Side-chain swaps in a nanobody against serine acetyltransferase

The starting design was a 120-residue nanobody that the prediction could not seat with any confidence on its target, a serine acetyltransferase from the Terrabacteria group. The structures and binding effects described here, however plausible, were all computed rather than measured.

Target sequence: MIKYFRSIKQRDPAARHFLQILLVYPGVHIMIFYRIARIFYILKLKLIAQIIMYIGRMITKIEIHPGARIGKRLFIDHGAGVVIGETAIIGDDVTIYHGVTLGGVGESRCKRHPTIGNNVIIGAGAKVLGNIVIGNNVKIGANAVVLNDVPDNTTVVGIPAKPINKNV

Starting nanobody: QVQLQESGGGLVQAGGSLRLSCAASGSILIILYTGWYRQAPGKQRELLASITVNGNIKYADSVKDRFTISRDNAKNTVYLQINSLKPEDTAVYYCNSEFLTSSGRLEDYWGQGTQVTVSS

Structure prediction before any mutation:
Amino acid sequence: MIKYFRSIKQRDPAARHFLQILLVYPGVHIMIFYRIARIFYILKLKLIAQIIMYIGRMITKIEIHPGARIGKRLFIDHGAGVVIGETAIIGDDVTIYHGVTLGGVGESRCKRHPTIGNNVIIGAGAKVLGNIVIGNNVKIGANAVVLNDVPDNTTVVGIPAKPINKNV
Amino acid sequence: QVQLQESGGGLVQAGGSLRLSCAASGSILIILYTGWYRQAPGKQRELLASITVNGNIKYADSVKDRFTISRDNAKNTVYLQINSLKPEDTAVYYCNSEFLTSSGRLEDYWGQGTQVTVSS
Repeated sequence: MIKYFRSIKQRDPAARHFLQILLVYPGVHIMIFYRIARIFYILKLKLIAQIIMYIGRMITKIEIHPGARIGKRLFIDHGAGVVIGETAIIGDDVTIYHGVTLGGVGESRCKRHPTIGNNVIIGAGAKVLGNIVIGNNVKIGANAVVLNDVPDNTTVVGIPAKPINKNV
Repeated sequence: QVQLQESGGGLVQAGGSLRLSCAASGSILIILYTGWYRQAPGKQRELLASITVNGNIKYADSVKDRFTISRDNAKNTVYLQINSLKPEDTAVYYCNSEFLTSSGRLEDYWGQGTQVTVSS
């Protein structure tokens, strides 16, 4: 809990103290709902888990399926319109801005959502779609549409998303 | 508005072949997925074959080696070649596609279906 709040304070220049983060950050609220709903989901009480996440979505306008596997210190900034699908896997220290979709492609009974590595930043409005792998330390530009795997330490932008040609 | 239209169904003798088409029209930016399904009377809708934007193809065990899915991106059309047809293949065949529209929305549509009837 304390490490999570410290990571948000470091990542969001508008965050000034822990009480502000706890009370008025919808990304914190939805993560609390998700961690509770996840317990019921693992216990096979899926309707209870769905009700919890329904309430969380009404309050925050952030949609996270309780089947998603989310690592430590996920920060969802502003958050409105974020969707995280059932088979998404998210590593540690990921930042997601508003309007981001981690969306599924294909038949509903399989792994069909992205796997996101550690220390990834996903810009506002980006769509990361299908059973693809996003490596560690990746940056995804705002409104990018990511349809293919992205190697570690890469920045991608555009529709469809492509690596930025960095001057080496 | 996006629409899906199946075509290519009809009556065919056992052992024959048909080529089904699923044509998408409207404000489409990217087709993410197309699946071919069938539903015989009194039975559940069954997934037969699918193709993703990345070119990943899957077949149901019941139809692999007889059915082939392919895609023409220039025409926004996905085909299902159905060979060595048996009377058990008689059903309404549907396509389902997932799209990213030109307005940036993710949408999922079903076609109206095309009847395939295999006589013995």

Residues are numbered sequentially along each chain, not by an antibody scheme. Every swap was made in the nanobody, and each design was compared with the parent sequence, meaning the best one up to that point.

1. The first design put leucine in place of Thr52 in CDR2, a residue with no assignable contacts while the nanobody's placement was unsettled. The predicted effect on binding was about neutral, and the parent sequence stayed. Trading a small hydroxyl side chain for a larger hydrophobic one left the placement uncertain.

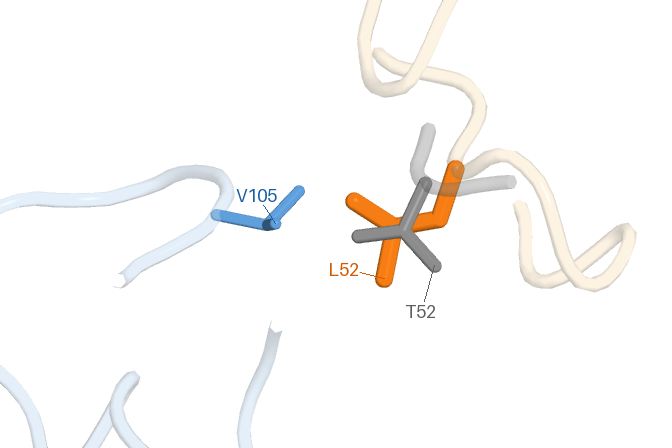
Leucine in place of Thr52 near target Val105, with the old side chain gray, the new one orange and the target blue. In every panel, a dashed line is a polar contact in that particular model; the text counts only contacts that most of the models share.

2. In CDR1, isoleucine went in place of Leu29 and phenylalanine in place of Tyr33, neither of which had a known partner. By the model's reckoning, this was a weaker binder than the parent sequence. No reliable pose emerged, and the shifted branch at 29 could not be separated from the lost hydroxyl at 33.

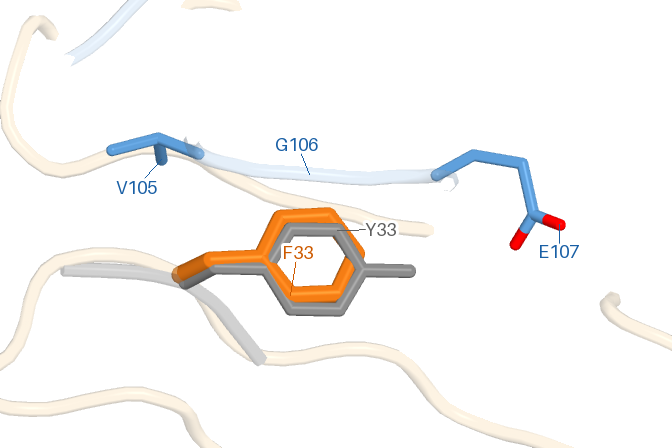
Phenylalanine in place of Tyr33, with target Val105, Gly106 and Glu107.

3. At the same unplaced positions, this design had phenylalanine in place of both Leu29 and Tyr33. The computed strength of binding shrank, and the complex remained ill defined. Removal of the tyrosine hydroxyl was common to this design and the previous one, which made it a suspect, though it was never tested alone.

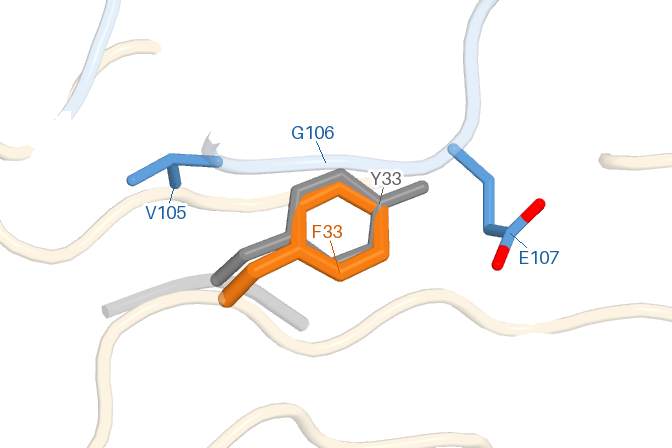
Phenylalanine in place of Tyr33 in this design, beside target Val105, Gly106 and Glu107.

4. CDR3 received histidine in place of Leu100 and glutamine in place of Leu106, two leucines whose contacts could not be read. Predicted affinity for the target worsened. Making both polar may have removed useful hydrophobic surface, but there was no trustworthy pose to check that against.

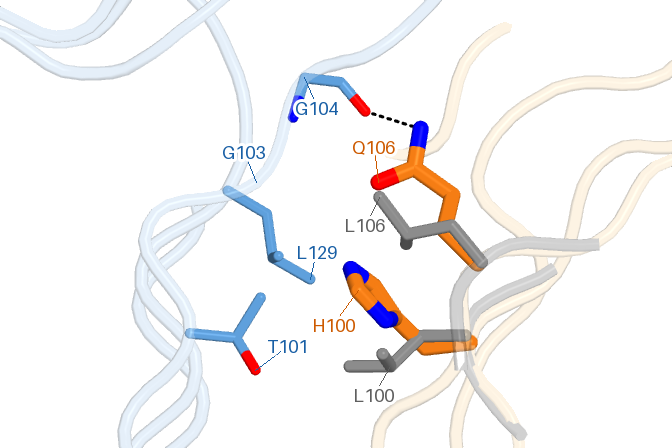
Histidine in place of Leu100 and glutamine in place of Leu106, with the old binder laid onto the new pose near target Thr101, Gly103, Gly104 and Leu129.

5. Serine went in place of Asn54, a CDR2 residue with no established contact. The swap was expected to make binding weaker. The nanobody still had no definite seat, so contacts could not explain the cost of the shorter polar side chain.

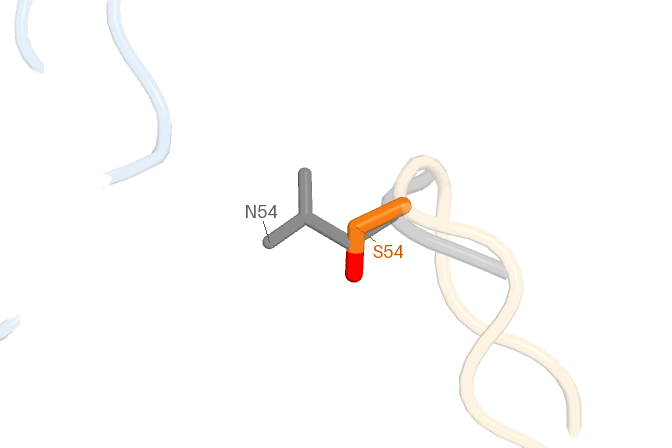
Serine in place of Asn54, with the old binder laid onto the new pose and no target residue close enough to draw.

6. Proline went in place of Glu98 in CDR3, again with no partner assignable to the old residue. The modelled outlook for binding was negative, so the starting design remained the parent sequence. Proline restricts the backbone and removes an amide hydrogen, which might have disturbed the base of the loop, although the pose was too uncertain to tell.

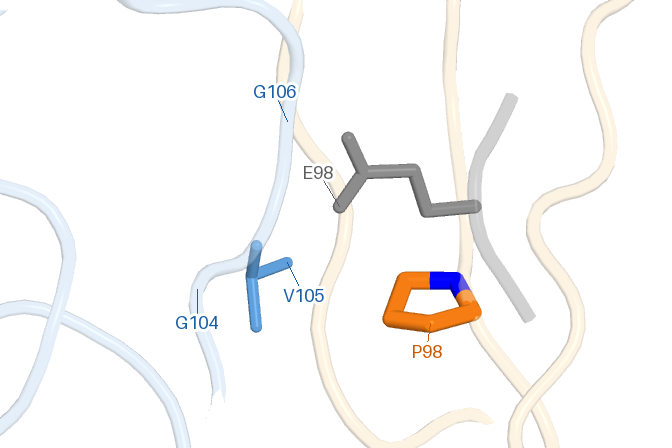
Proline in place of Glu98, with target Gly104, Val105 and Gly106.

7. Further along CDR3, methionine went in place of the nanobody's Gly104, which had no defined position against the target. The model judged this a stronger binder, and it became the parent sequence. The nanobody now took up a confident pose, with Met104 lying against target Ile159. A flexible, nonpolar side chain where there had been none probably gave the loop a hydrophobic foothold.

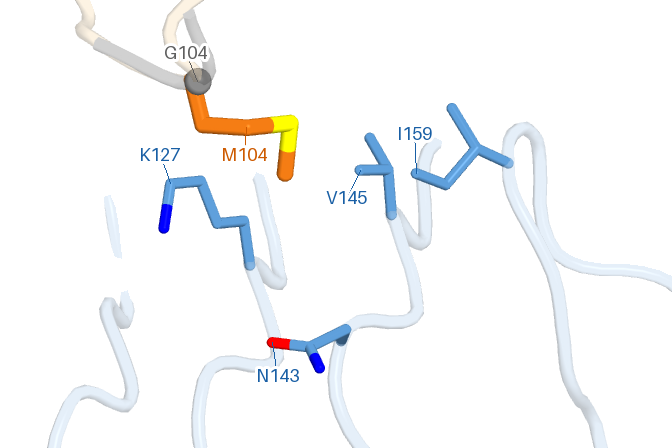
Methionine in place of the nanobody's Gly104, with target Lys127, Asn143, Val145 and Ile159.

8. This design combined phenylalanine in place of Ile30 in CDR1 with arginine in place of Lys58 in CDR2. Ile30 had rested on target Leu147, while Lys58 had made no lasting contact. Predicted binding strength grew, and both swaps were carried forward. Phe30 spread across target Val145, Leu147, Ile159 and Pro160, whereas Arg58 only grazed target Glu107 and Cys110. Elsewhere in the nanobody, Tyr33 came to lie against that glutamate, Ser50 formed a hydrogen bond to it, and Met104 reached target Val145. A broad ring covering a nonpolar patch seemed the readiest explanation, but the paired swaps left the credit unassigned.

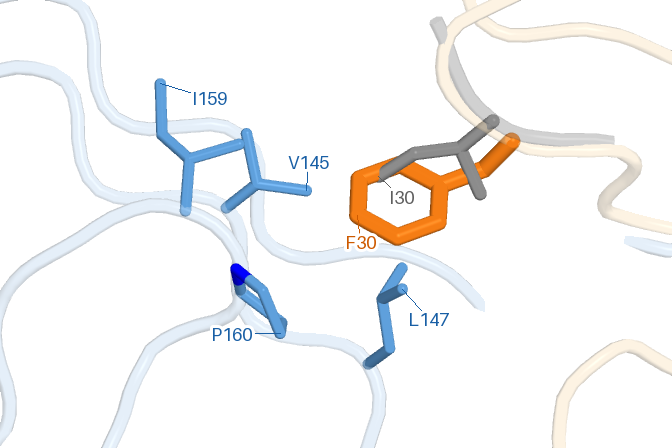
Phenylalanine in place of Ile30, with target Val145, Leu147, Ile159 and Pro160.

9. In CDR3, glutamine went in place of Glu98 and glutamate in place of Asp108. Glu98 had hydrogen-bonded to the backbone of target Gly106, and Asp108 had held no consistent contact. Computed affinity improved, and this became the parent sequence. Gln98 kept the backbone bond and Glu108 found no regular partner, so their contacts did not explain the gain. A neutral amide may have suited a target loop carrying the acidic Glu107, though either swap could have been responsible.

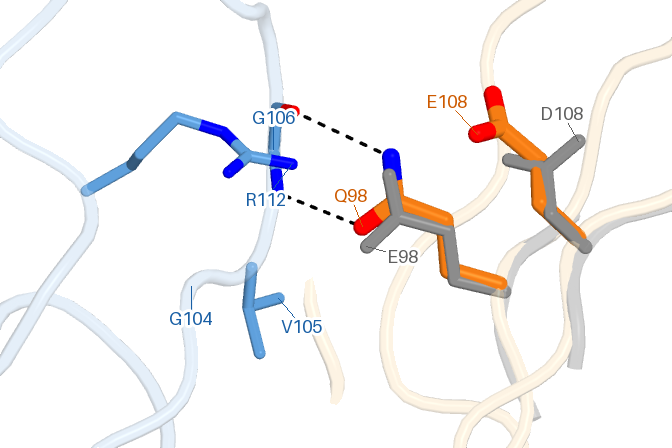
Glutamine in place of Glu98 and glutamate in place of Asp108, with target Gly104, Val105, Gly106 and Arg112.

10. CDR2 received glycine in place of Ser50 and proline in place of Arg58. In the current parent sequence both old residues engaged target Glu107, the serine by a hydrogen bond and the arginine now by a salt bridge. The swaps were predicted to weaken binding and were not kept. Neither new residue held on to the target, and the nanobody's Tyr33 lost both its hydrogen bond and its packing with the glutamate. Framework Tyr37 picked up a hydrogen bond to it, apparently too little to replace the dismantled network.

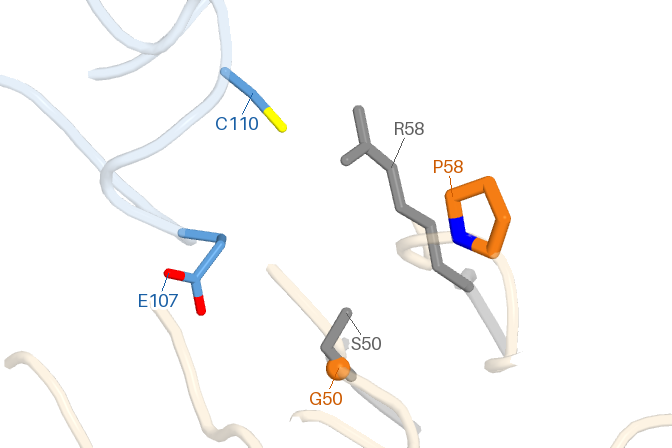
Proline in place of Arg58 and glycine in place of Ser50, with target Glu107 and Cys110.

11. In CDR1, proline went in place of Leu32 and asparagine in place of Tyr33. The leucine had sat against target Val105 and Leu129; the tyrosine had covered target Gly106 and Glu107 and hydrogen-bonded to the latter. The predicted outlook was strongly negative, and the nanobody could no longer be placed reliably. Losing two neighbouring contact side chains was a plausible cause, perhaps compounded by proline distorting the loop.

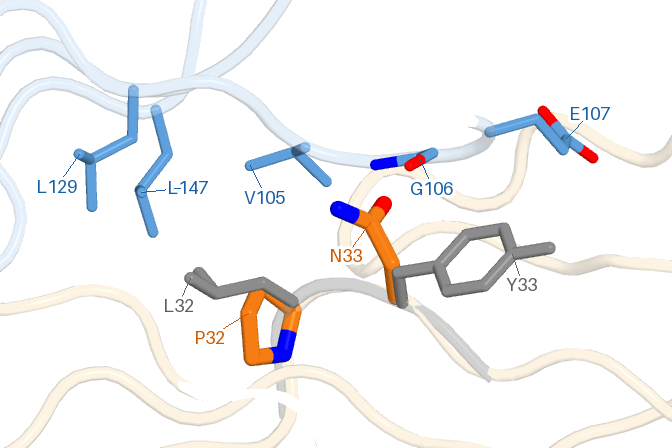
Asparagine in place of Tyr33 and proline in place of Leu32, laid onto the earlier design's pose beside target Val105, Gly106, Glu107, Leu129 and Leu147.

12. The next design had aspartate in place of Tyr33 and tryptophan in place of Ser50, both hydrogen-bond partners of target Glu107. By the model's estimate, it was a far weaker binder than the parent sequence. Asp33 lay against target Val105 and Trp50 against target Gly106, and neither bonded to the glutamate. The surrounding contacts shifted too: framework Leu47 left target Glu107, and target Leu129 exchanged the nanobody's Leu32 and Leu106 for Leu100. An added negative charge near the glutamate and a bulky ring at a small residue's position could each have upset the fit.

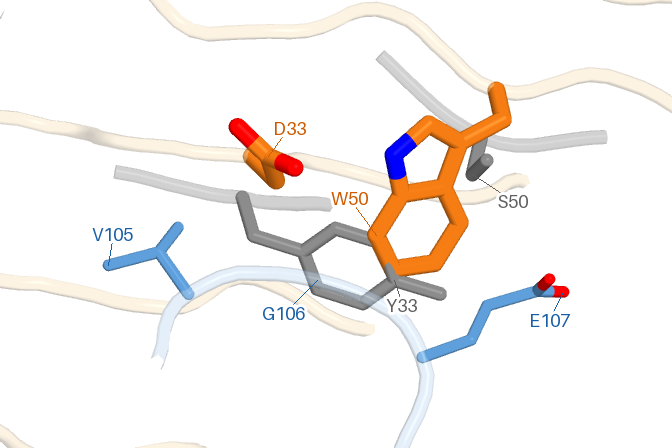
Aspartate in place of Tyr33 and tryptophan in place of Ser50, with target Val105, Gly106 and Glu107.

13. A single swap put leucine in place of Arg58, the salt-bridge partner of target Glu107. Modelled binding strength fell. Leu58 made no stable contact, and the glutamate also lost its hydrogen bond from the nanobody's Ser50 and its packing with Tyr33, while gaining a bond from Tyr37. This design isolated position 58, and suggested that arginine both matched the glutamate's charge and helped hold it among its other partners.

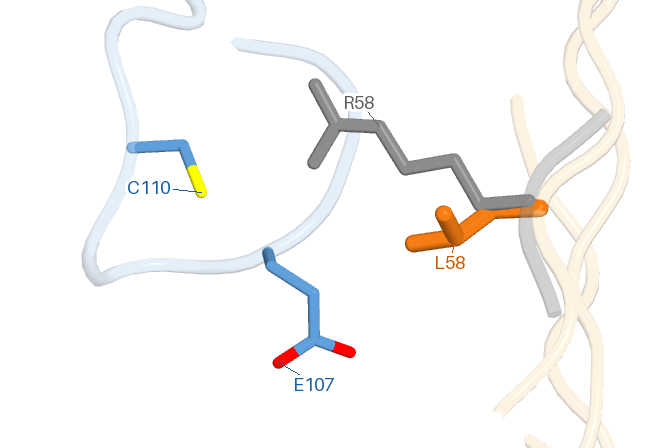
Leucine in place of Arg58, with target Glu107 and Cys110.

14. Histidine went in place of Tyr33, and isoleucine in place of Leu106. The tyrosine had engaged target Gly106 and Glu107, and the leucine had leaned on target Leu129. Predicted affinity declined. Ile106 preserved the leucine's contact, and His33 still hydrogen-bonded to the glutamate, but its ring now lay on target Val105 and Gly106 without packing against Glu107. The hydrogen bond alone may not have matched what tyrosine supplied, although the altered branching at 106 could also have contributed.

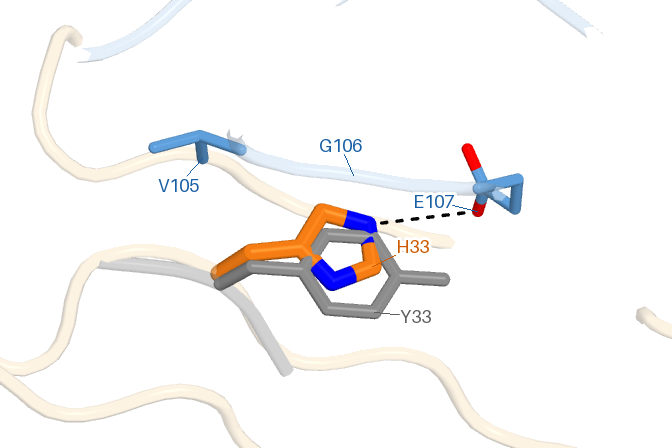
Histidine in place of Tyr33, with target Val105, Gly106 and Glu107.

15. This design carried aspartate in place of Phe30 and isoleucine in place of Arg58. The ring had covered target Val145, Leu147, Ile159 and Pro160, and the arginine had paired with target Glu107. Together the swaps were expected to make binding much weaker, and no dependable pose survived. The likely trouble was a double mismatch, with a charge offered to the hydrophobic patch and a hydrocarbon to the acidic residue.

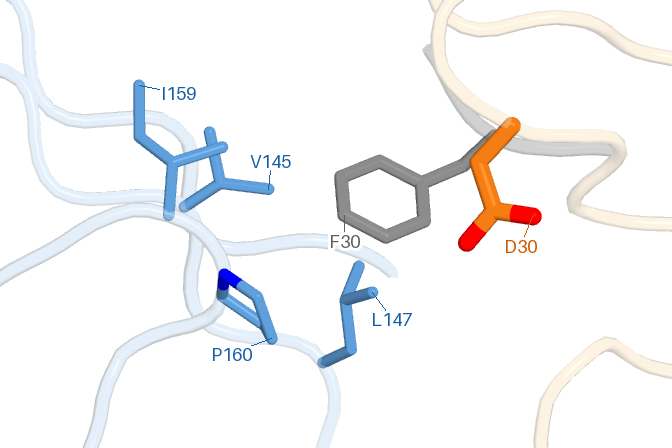
Aspartate in place of Phe30, laid onto the earlier design's pose beside target Val145, Leu147, Ile159 and Pro160.

16. Lysine in place of Arg58 and glutamate in place of Gln98 restored two starting residues. Arg58 had formed the salt bridge to target Glu107, and Gln98 had bonded to the backbone of target Gly106. The computed outlook was negative, and the parent sequence stood. Glu98 retained the backbone bond, but Lys58 did not sustain the bridge, and target Glu107 lost its Ser50 hydrogen bond and Tyr33 packing. Positive charge alone seemed insufficient at 58, perhaps because arginine's flat guanidinium pairs better with a carboxylate, though the restored acid at 98 may have shared the cost.

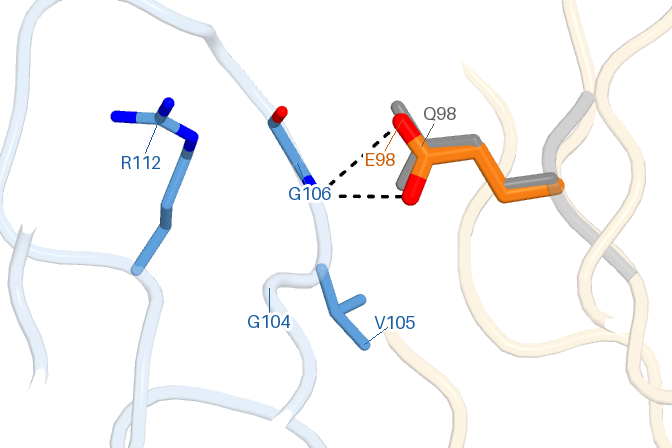
Glutamate in place of Gln98, with target Gly104, Val105, Gly106 and Arg112.

The best design overall was the ninth, carrying Phe30, Arg58, Gln98, Met104 and Glu108. It was predicted to bind far better than the starting nanobody, through a confidently modelled interface.

Final nanobody: QVQLQESGGGLVQAGGSLRLSCAASGSILFILYTGWYRQAPGKQRELLASITVNGNIRYADSVKDRFTISRDNAKNTVYLQINSLKPEDTAVYYCNSQFLTSSMRLEEYWGQGTQVTVSS

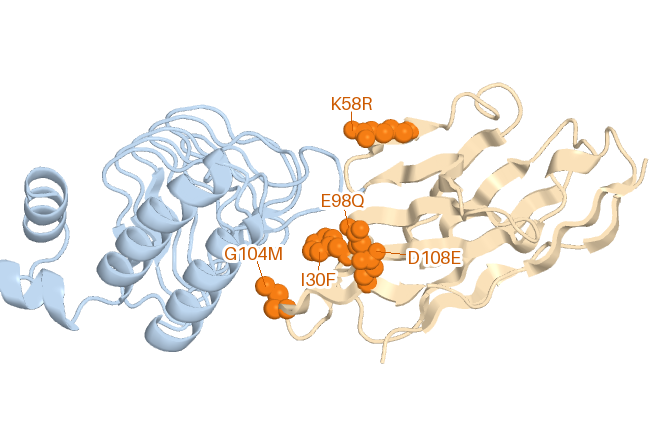
The whole final complex, with the target pale blue, the binder pale orange and the side chains that differ from the start as orange spheres.

The predictions favored a binder that covered the target's nonpolar surface with large hydrophobic side chains. The nanobody's aromatic Phe30 lay over target Val145, Leu147, Ile159 and Pro160, while Met104, the one swap predicted to help on its own, ended up against target Lys127 and Val145. Around them, Leu32 met target Val105 and Leu129, Leu100 met target Val145, and Leu106 met target Leu129. Target Leu147 took packing from the nanobody's Val53 and a backbone hydrogen bond from Asn54.

They also favored a close polar fit around target Glu107: arginine at binder position 58 for the salt bridge, a small hydroxyl at 50, and tyrosine at 33 for both packing and a hydrogen bond, with framework Leu47 alongside. Glutamine at 98 bonded to the backbone of target Gly106, though its advantage over glutamate was never isolated. The predictions argued against proline at 98, serine at 54 and leucine at 58. With less certainty, because the swaps came in pairs, they also argued against acids at 30 or 33, other replacements for Tyr33, proline at 32, glycine or tryptophan at 50, other replacements for Arg58, and polar residues at 100 and 106.